Substitutions in a minibinder against a Desulfovibrio UspA domain protein

The target is a UspA domain-containing protein from Desulfovibrio, and the sequence used here may be only one domain of it. The site is a stretch of helix and loop that displays aromatic, aliphatic and charged side chains.

Target sequence: MLPTIKKVLYATDLSSAATHAFGFALSVAEKHGAELTVLHVVPELPQEYGLAAGFDFTPDFDKEMWEAFKKSRAEGAKKELEKQVREACLKFGASPVGPDHLIVRNGRAVEEIVDEARRVDLVVMGTQGHGRIGGLLMGSVAQGVLAKCETPVMVVRVGS

Starting binder, a helical minibinder of 94 residues: SAELLINIATNIKDRAAFLEKNVKNEEQGERYALKMKKAIKALKKAEDDVAEDPEVRKKLRKIKEQLKKTLYQMAEKFPDSKKIQKIAESVKNV

Computed backbone of the complex, before any changes:
């Protein structure tokens, strides 16, 4: 029996290049009559990270403030995701994606995407956020997902 | 990488904004303002160091200006703090 595509995951970094890859996710989901879920991962960064070793707010955050900060970042990312998905659906003339299908996670992008992919039939993502060359055709998240993910992955090349 | 640099800069800006929103007293405000000044100067250096990438430089500049705005908001909360006012003035041209 041939595989069926009933659940599609679109993973986005919320960059301007993400709209192009999202169009492919919408097209695949609509043509297969599949449920579409959109995931954004807010990067979990070590608290000691500073720009050029420069500075550290870590001592000013207790556990409670740190958790509230993480929640606040996730809420802001959710609002931005909702905005971008709404705008993209309008641009492509596609059916809206309901808010229950828009997921924001804090964590490591590769690990969160691979984890969510276990519950879908196809993952769609872009090569990188800007189409930036940087010596690499494919960004580190896409490379990591391809290396670890057992679910089929469609990687959409962003233009030059 | 440029992705990592932008993510770090954005995270720092967001931490600063969160601390400003939750500041309890002038002593905290002075400590936070000093750290914001250091972050603004580091963002300026990062902006200058990526001169060959206009897109990344533009994003870093925007993040830097957002962090400066947070520092100005801190100064508005503590108008009688000479230290905070001096710190805020010192970054106007950064």
């Amino acid at each position: 029996m041939l595989p069926t595509i009933k659940k599609v995951l679109y993973a986005t970094d919320l960059s301007s290049a993400a709209t192009h890859a999202f169009g492919f996710a919408l097209s695949v989901a609509e043509k297969h009559g599949a449920e579409l879920t959109v995931l954004h991962v807010v990067p979990e960064l070590p608290q000691e990270y500073g720009l050029a070793a420069g500075f550290d707010f870590t001592p000013d955050f207790d556990k409670e403030m740190w958790e509230a900060f993480k929640k606040s970042r996730a809420e802001g990312a959710k609002k931005e995701l909702e905005k971008q998905v709404r705008e993209a659906c309008l641009k492509f003339g596609a059916s809206p994606v309901g808010p229950d299908h828009l997921i924001v996670r804090n964590g490591r992008a590769v690990e969160e995407i691979v984890d969510e992919a276990r519950r879908v039939d196809l993952v769609v993502m872009g090569t990188q956020g800007h189409g930036r060359i940087g010596g690499l055709l494919m960004g580190s998240v896409a490379q990591g997902v391809l290396a670890k993910c057992e679910t089929p992955v469609m990687v959409v090349r962003v233009g030059s | 990488s440029a992705e990592l640099l932008i993510n770090i800069a954005t995270n720092i800006k967001d931490r600063a904004a969160f601390l400003e929103k939750n500041v309890k007293n002038e002593e905290q405000g002075e400590r936070y303002a000093l750290k914001m000044k250091k972050a603004i100067k580091a963002l300026k250096k990062a902006e200058d160091d990526v001169a060959e990438d206009p897109e990344v430089r533009k994003k870093l500049r925007k993040i830097k200006e957002q962090l400066k705005k947070t520092l100005y908001q801190m100064a508005e909360k503590f108008p009688d703090s000479k230290k905070i006012q001096k710190i805020a003035e010192s970054v106007k041209n950064v």

All structures and outcomes described here are computed, with none measured in an experiment.

At the start, the binder's first helix runs from target Leu45 and Tyr49 across an aromatic patch formed by target Phe57, Phe61, Trp66 and Phe69. Its second helix lies beside the target loop carrying Phe55 and Asp60. Each mutant is made by substitution in the template, meaning the best binder design so far.

Q: Is the F18R/L43V mutant predicted to bind the target worse than the template?

A: Yes, far worse, and it is dropped. Binder Phe18, in the first helix, rests against target Phe61, Met65, Ala68, Phe69 and Ser72, while binder Leu43, in the second, has no consistent partner. The mutant cannot be placed reliably on the target. A charge probably suits Phe18's largely nonpolar surroundings poorly, but neither substitution is tested alone.

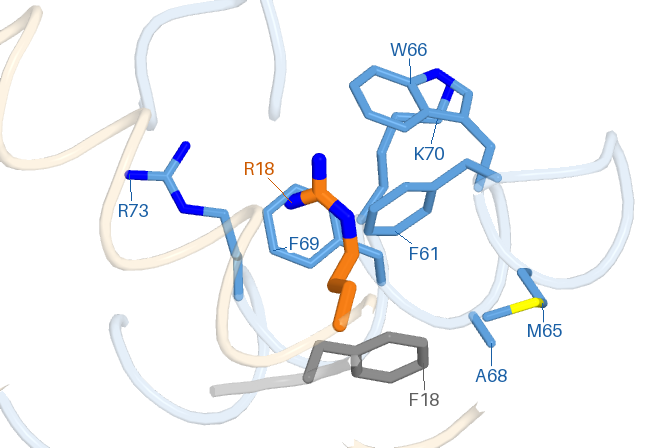
F18R, overlaid on the earlier design's pose near target Phe61, Met65 and Phe69, with the old side chain gray, the new one orange and target residues blue. Dashes in these pictures mark polar contacts in a single prediction; the text counts only contacts that most of the models share.

Q: How would you describe the impact of R31K on predicted binding?

A: Negligible, most likely, so the template keeps Arg31. Arginine and lysine at this second-helix position both form a salt bridge with target Asp60, suggesting that either positive side chain serves.

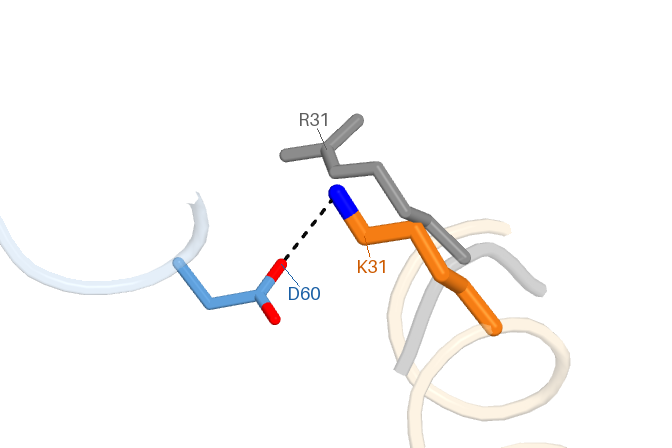
R31K beside target Asp60.

Q: Is the D14N/A39M mutant predicted to be the better binder here?

A: No, it is predicted to be far worse and is discarded. Binder Asp14, in the first helix, touches target Phe69 and pairs with the charge of target Arg73. Binder Ala39, in the second, only grazes target Phe55. The mutant has no dependable modelled placement. Neutral asparagine cannot keep the salt bridge and methionine may crowd the loop, so either could be responsible.

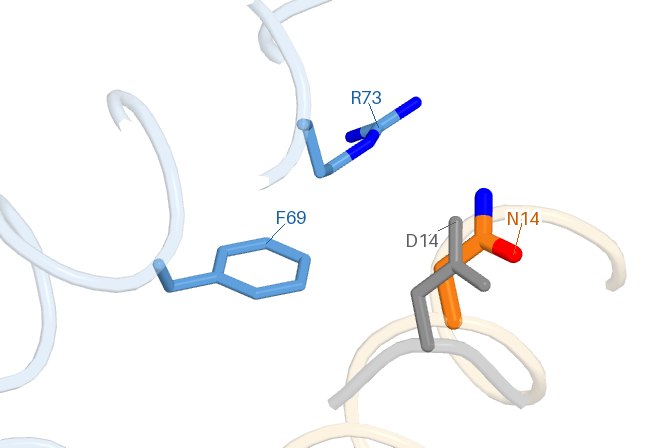
D14N beside target Phe69 and Arg73.

Q: Is F18Y/A42D expected to bind worse than the template?

A: Yes, it is predicted to be worse, and the template stands. Binder Tyr18 retains most of phenylalanine's neighbours but loses target Met65. In the second helix, binder Asp42 meets target Phe55 as alanine does. Both substitutions bring polar groups to nonpolar surface, a plausible cost that cannot be assigned to either alone.

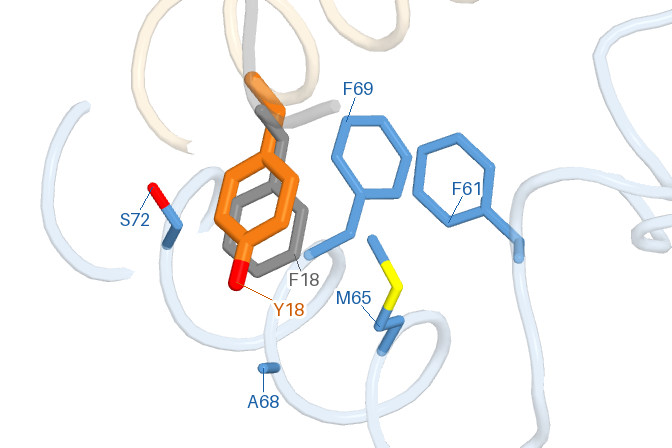
F18Y among target Phe61, Met65, Ala68, Phe69 and Ser72.

Q: What impact is R15M expected to have on binding?

A: Positive, most likely, and this mutant becomes the template. Like the arginine it replaces in the first helix, binder Met15 nestles among target Phe57, Phe61, Trp66 and Phe69. A flexible nonpolar chain probably fills this aromatic pocket without the cost of burying a charge. Nearby, binder Asn11 trades contact with target Leu45 for a hydrogen bond to target Arg73, which binder Asp14 now also packs against. Binder Lys35 loses some contact with target Asp60.

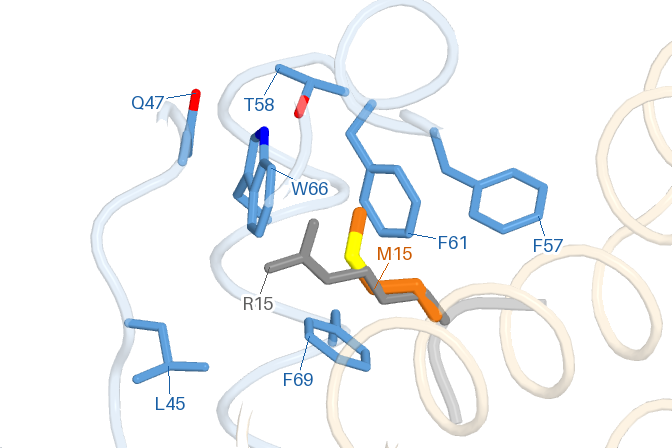
R15M among target Phe57, Phe61, Trp66 and Phe69.

Q: Is the N11Q mutant predicted to be the better binder here?

A: No, it is predicted to be worse, so Asn11 stays in the first helix. Where asparagine hydrogen-bonds to target Arg73, the longer glutamine bonds to the backbone of target Pro43 and leans on target Leu45 and Arg73. The binder shifts, and its Leu4, Asn7 and Asp14 lose packing against target Tyr49, Pro43 and Arg73, respectively. In this template, the extra reach seems to cost more than it gains.

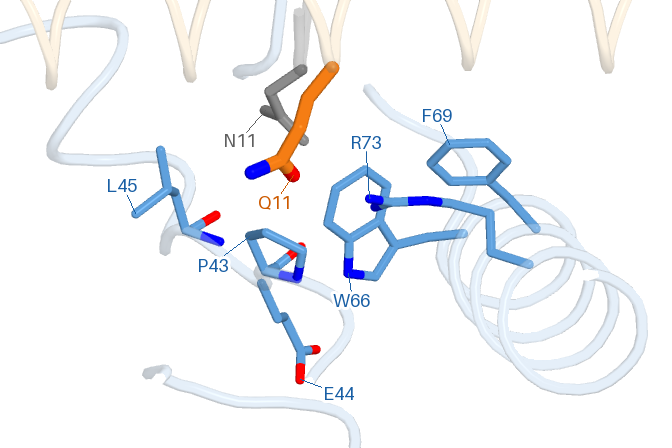
N11Q near target Pro43, Leu45 and Arg73.

Q: Is Y32R predicted to bind worse than the template?

A: No, it is about equivalent and is not adopted. Binder Tyr32, in the second helix, lies against target Asp60, and arginine turns this into a salt bridge. Contacts elsewhere come and go: binder Glu3 gains a hydrogen bond to the backbone of target Ser140, for example, while binder Ala42 leaves target Phe55. The gains and losses may cancel.

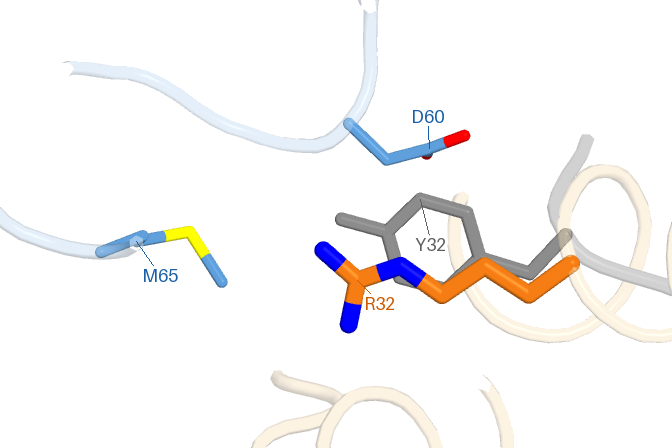
Y32R near target Asp60 and Met65.

Q: How would you describe the impact of L19F on modelled binding?

A: Negative, most likely, so Leu19 remains. This first-helix leucine touches target Phe57, Asp60 and Phe61, whereas phenylalanine exchanges Asp60 for target Met65. New contacts form nearby, including a hydrogen bond from binder Gln28 to target Asp62, but binder Asp14 loses its salt bridge with target Arg73. The larger ring may disturb the fit further along the helix.

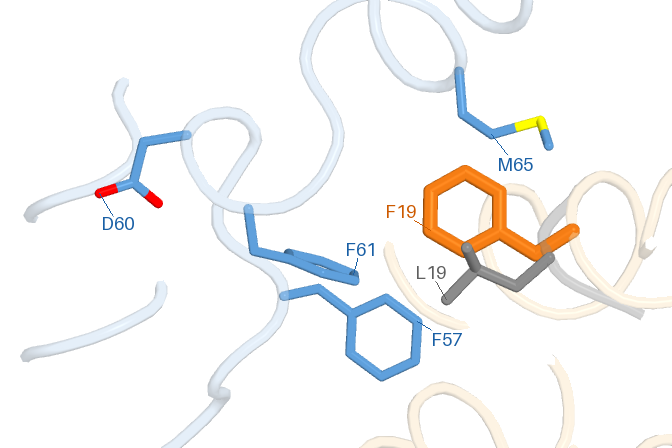
L19F among target Phe57, Asp60, Phe61 and Met65.

Q: Is K35Y predicted to give the better binder?

A: No, it is predicted to be far worse and is set aside. From the second helix, binder Lys35 lies along target Phe57, hydrogen-bonds to the backbone of target Asp56 and forms a salt bridge with target Asp60. Tyrosine keeps only the Phe57 contact, and the binder moves. Lysine's charged tip appears to anchor it to this loop.

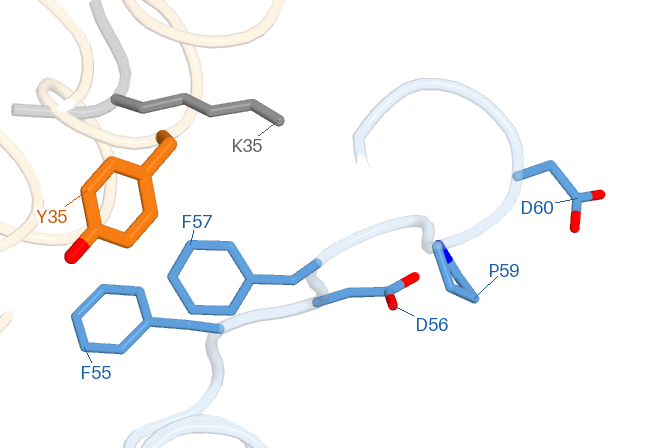
K35Y beside target Asp56, Phe57 and Asp60.

Q: Is N7Y/N11V expected to bind worse than the template?

A: Yes, it is predicted to be worse, and neither first-helix substitution is kept. Binder Asn7 touches target Pro43 and Leu45. Tyrosine gives up Leu45 but hydrogen-bonds to the Pro43 backbone and to target Arg73. Binder Val11 meets target Leu45 and lacks asparagine's bond to Arg73. Binder Ile12 and Ala16 also leave target Phe57, which may outweigh the new bonds.

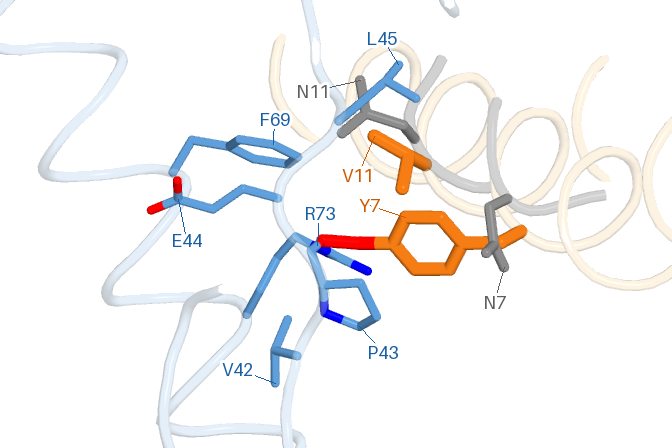
N7Y/N11V near target Pro43, Leu45 and Arg73.

Q: What impact is K35M predicted to have on binding?

A: Strongly negative, most likely, so the template keeps Lys35. Methionine contacts target Phe57 and Phe61 but cannot reproduce lysine's polar links to target Asp56 and Asp60. The binder shifts and loses packing along its first helix. As with tyrosine, nonpolar contact seems a poor replacement for those links.

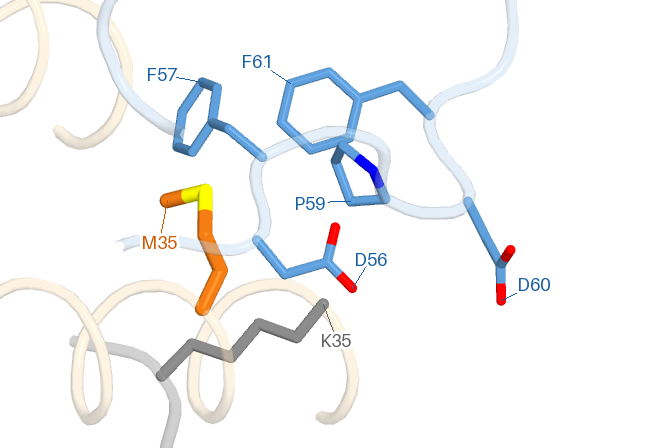
K35M beside target Asp56, Phe57, Asp60 and Phe61.

Q: Is the R31H/K35E mutant predicted to be the better binder here?

A: No, it is predicted to be worse and is dropped. Binder His31 hardly reaches target Asp60, and binder Glu35 sits against the like charge of target Asp56. Losing the salt bridges from these positions to Asp60 probably contributes. The contacts do not explain why this mutant suffers less than K35Y or K35M.

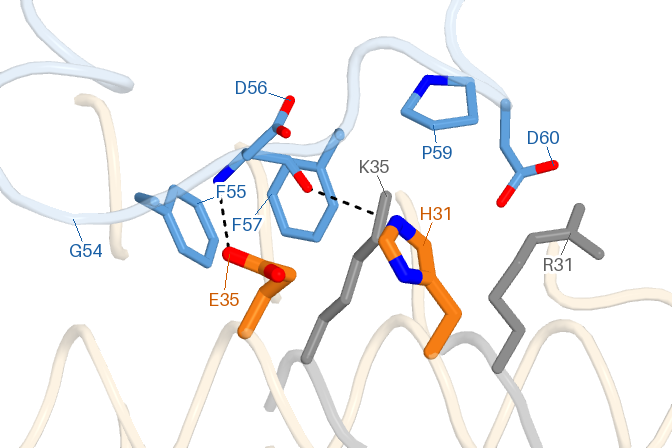
R31H/K35E near target Asp56, Phe57 and Asp60.

Q: Is M15P predicted to bind worse than the template?

A: Yes, far worse, and Met15 stays. Methionine occupies the target's aromatic pocket, whereas no trustworthy bound arrangement emerges with proline. Proline is short and lacks the backbone hydrogen that a helix relies on, so it probably both underfills the pocket and distorts the first helix.

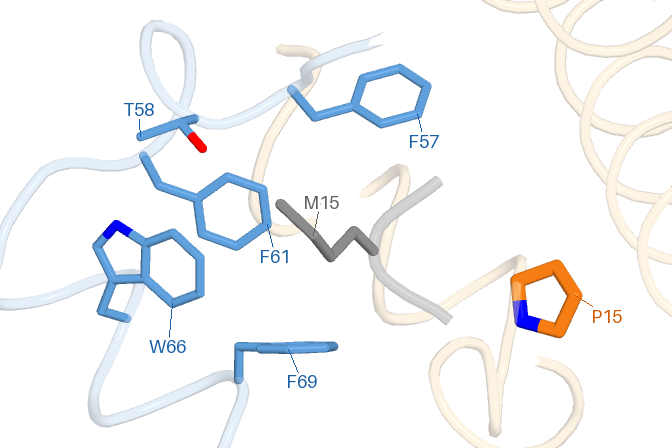
M15P, overlaid on the earlier design's pose among target Phe57, Phe61, Trp66 and Phe69.

Q: How would you describe the impact of I8K/M15L on predicted binding?

A: Strongly negative, most likely, and the template is unchanged. Binder Ile8, in the first helix, sits against target Leu45 and Tyr49, but lysine leaves them for target Ala52. Binder Leu15 stays in the aromatic pocket without reaching target Trp66, and the whole binder shifts. The charge at position 8, the shorter branched chain at 15, or both could be to blame.

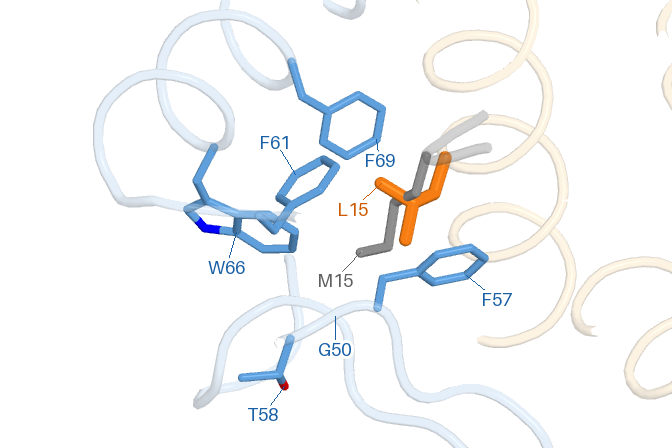
M15L among target Phe57, Phe61, Trp66 and Phe69.

Q: Is the I8L/N11Q mutant predicted to be the better binder here?

A: Yes, it is predicted to be better and becomes the template. Binder Leu8 preserves isoleucine's contacts with target Leu45 and Tyr49. In place of asparagine's bond to target Arg73, binder Gln11 hydrogen-bonds to the backbone of target Leu45 and lies against target Leu45, Phe69 and Arg73. Binder Leu4 also reaches target Leu45, and binder Lys59, in the third helix, meets target His130. Since N11Q alone fares worse, Leu8 may let glutamine settle without displacing the binder. I8L is not tested by itself.

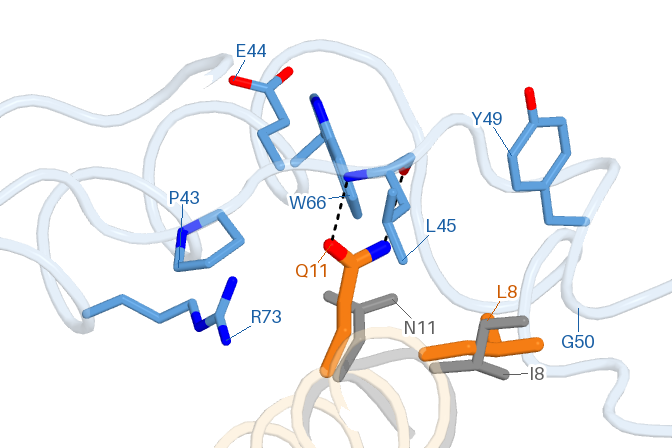
I8L/N11Q near target Leu45, Tyr49 and Arg73.

The best design overall carries I8L/N11Q/R15M and is predicted to bind far better than the starting binder, with a confidently modelled interface.

Final sequence: SAELLINLATQIKDMAAFLEKNVKNEEQGERYALKMKKAIKALKKAEDDVAEDPEVRKKLRKIKEQLKKTLYQMAEKFPDSKKIQKIAESVKNV

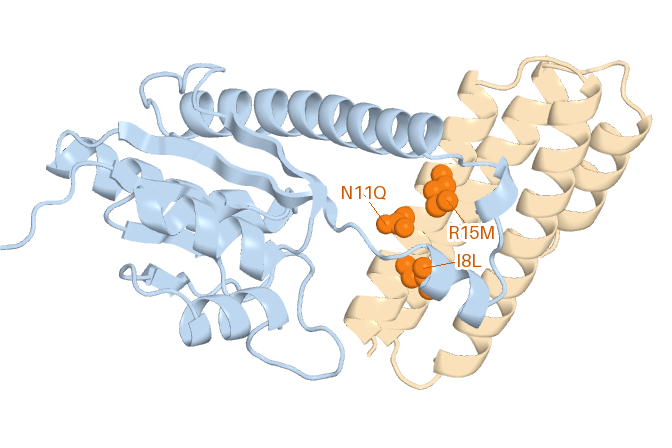
The final complex, with the target pale blue, the binder pale orange and side chains that differ from the start as orange spheres.

Against this target, the predictions favor a first helix with a nonpolar face. Binder Met15, Phe18 and Leu19 cover the aromatic patch, while binder Leu4 and Leu8 cover target Leu45 and Tyr49. Glutamine at binder position 11 is favored alongside Leu8, but not alongside Ile8. Around this core, they favor complementary charges: binder Asp14 facing target Arg73, arginine or lysine at binder position 31 facing target Asp60, and especially binder Lys35 linking target Asp60 and the Asp56 backbone.

The predictions disfavor replacing binder Lys35, putting proline or arginine at position 15, or enlarging Leu19 to phenylalanine. Less certainly, because the evidence comes from paired substitutions, they also argue against added charge or polarity at binder positions 8, 18 and 42, which face nonpolar parts of the target.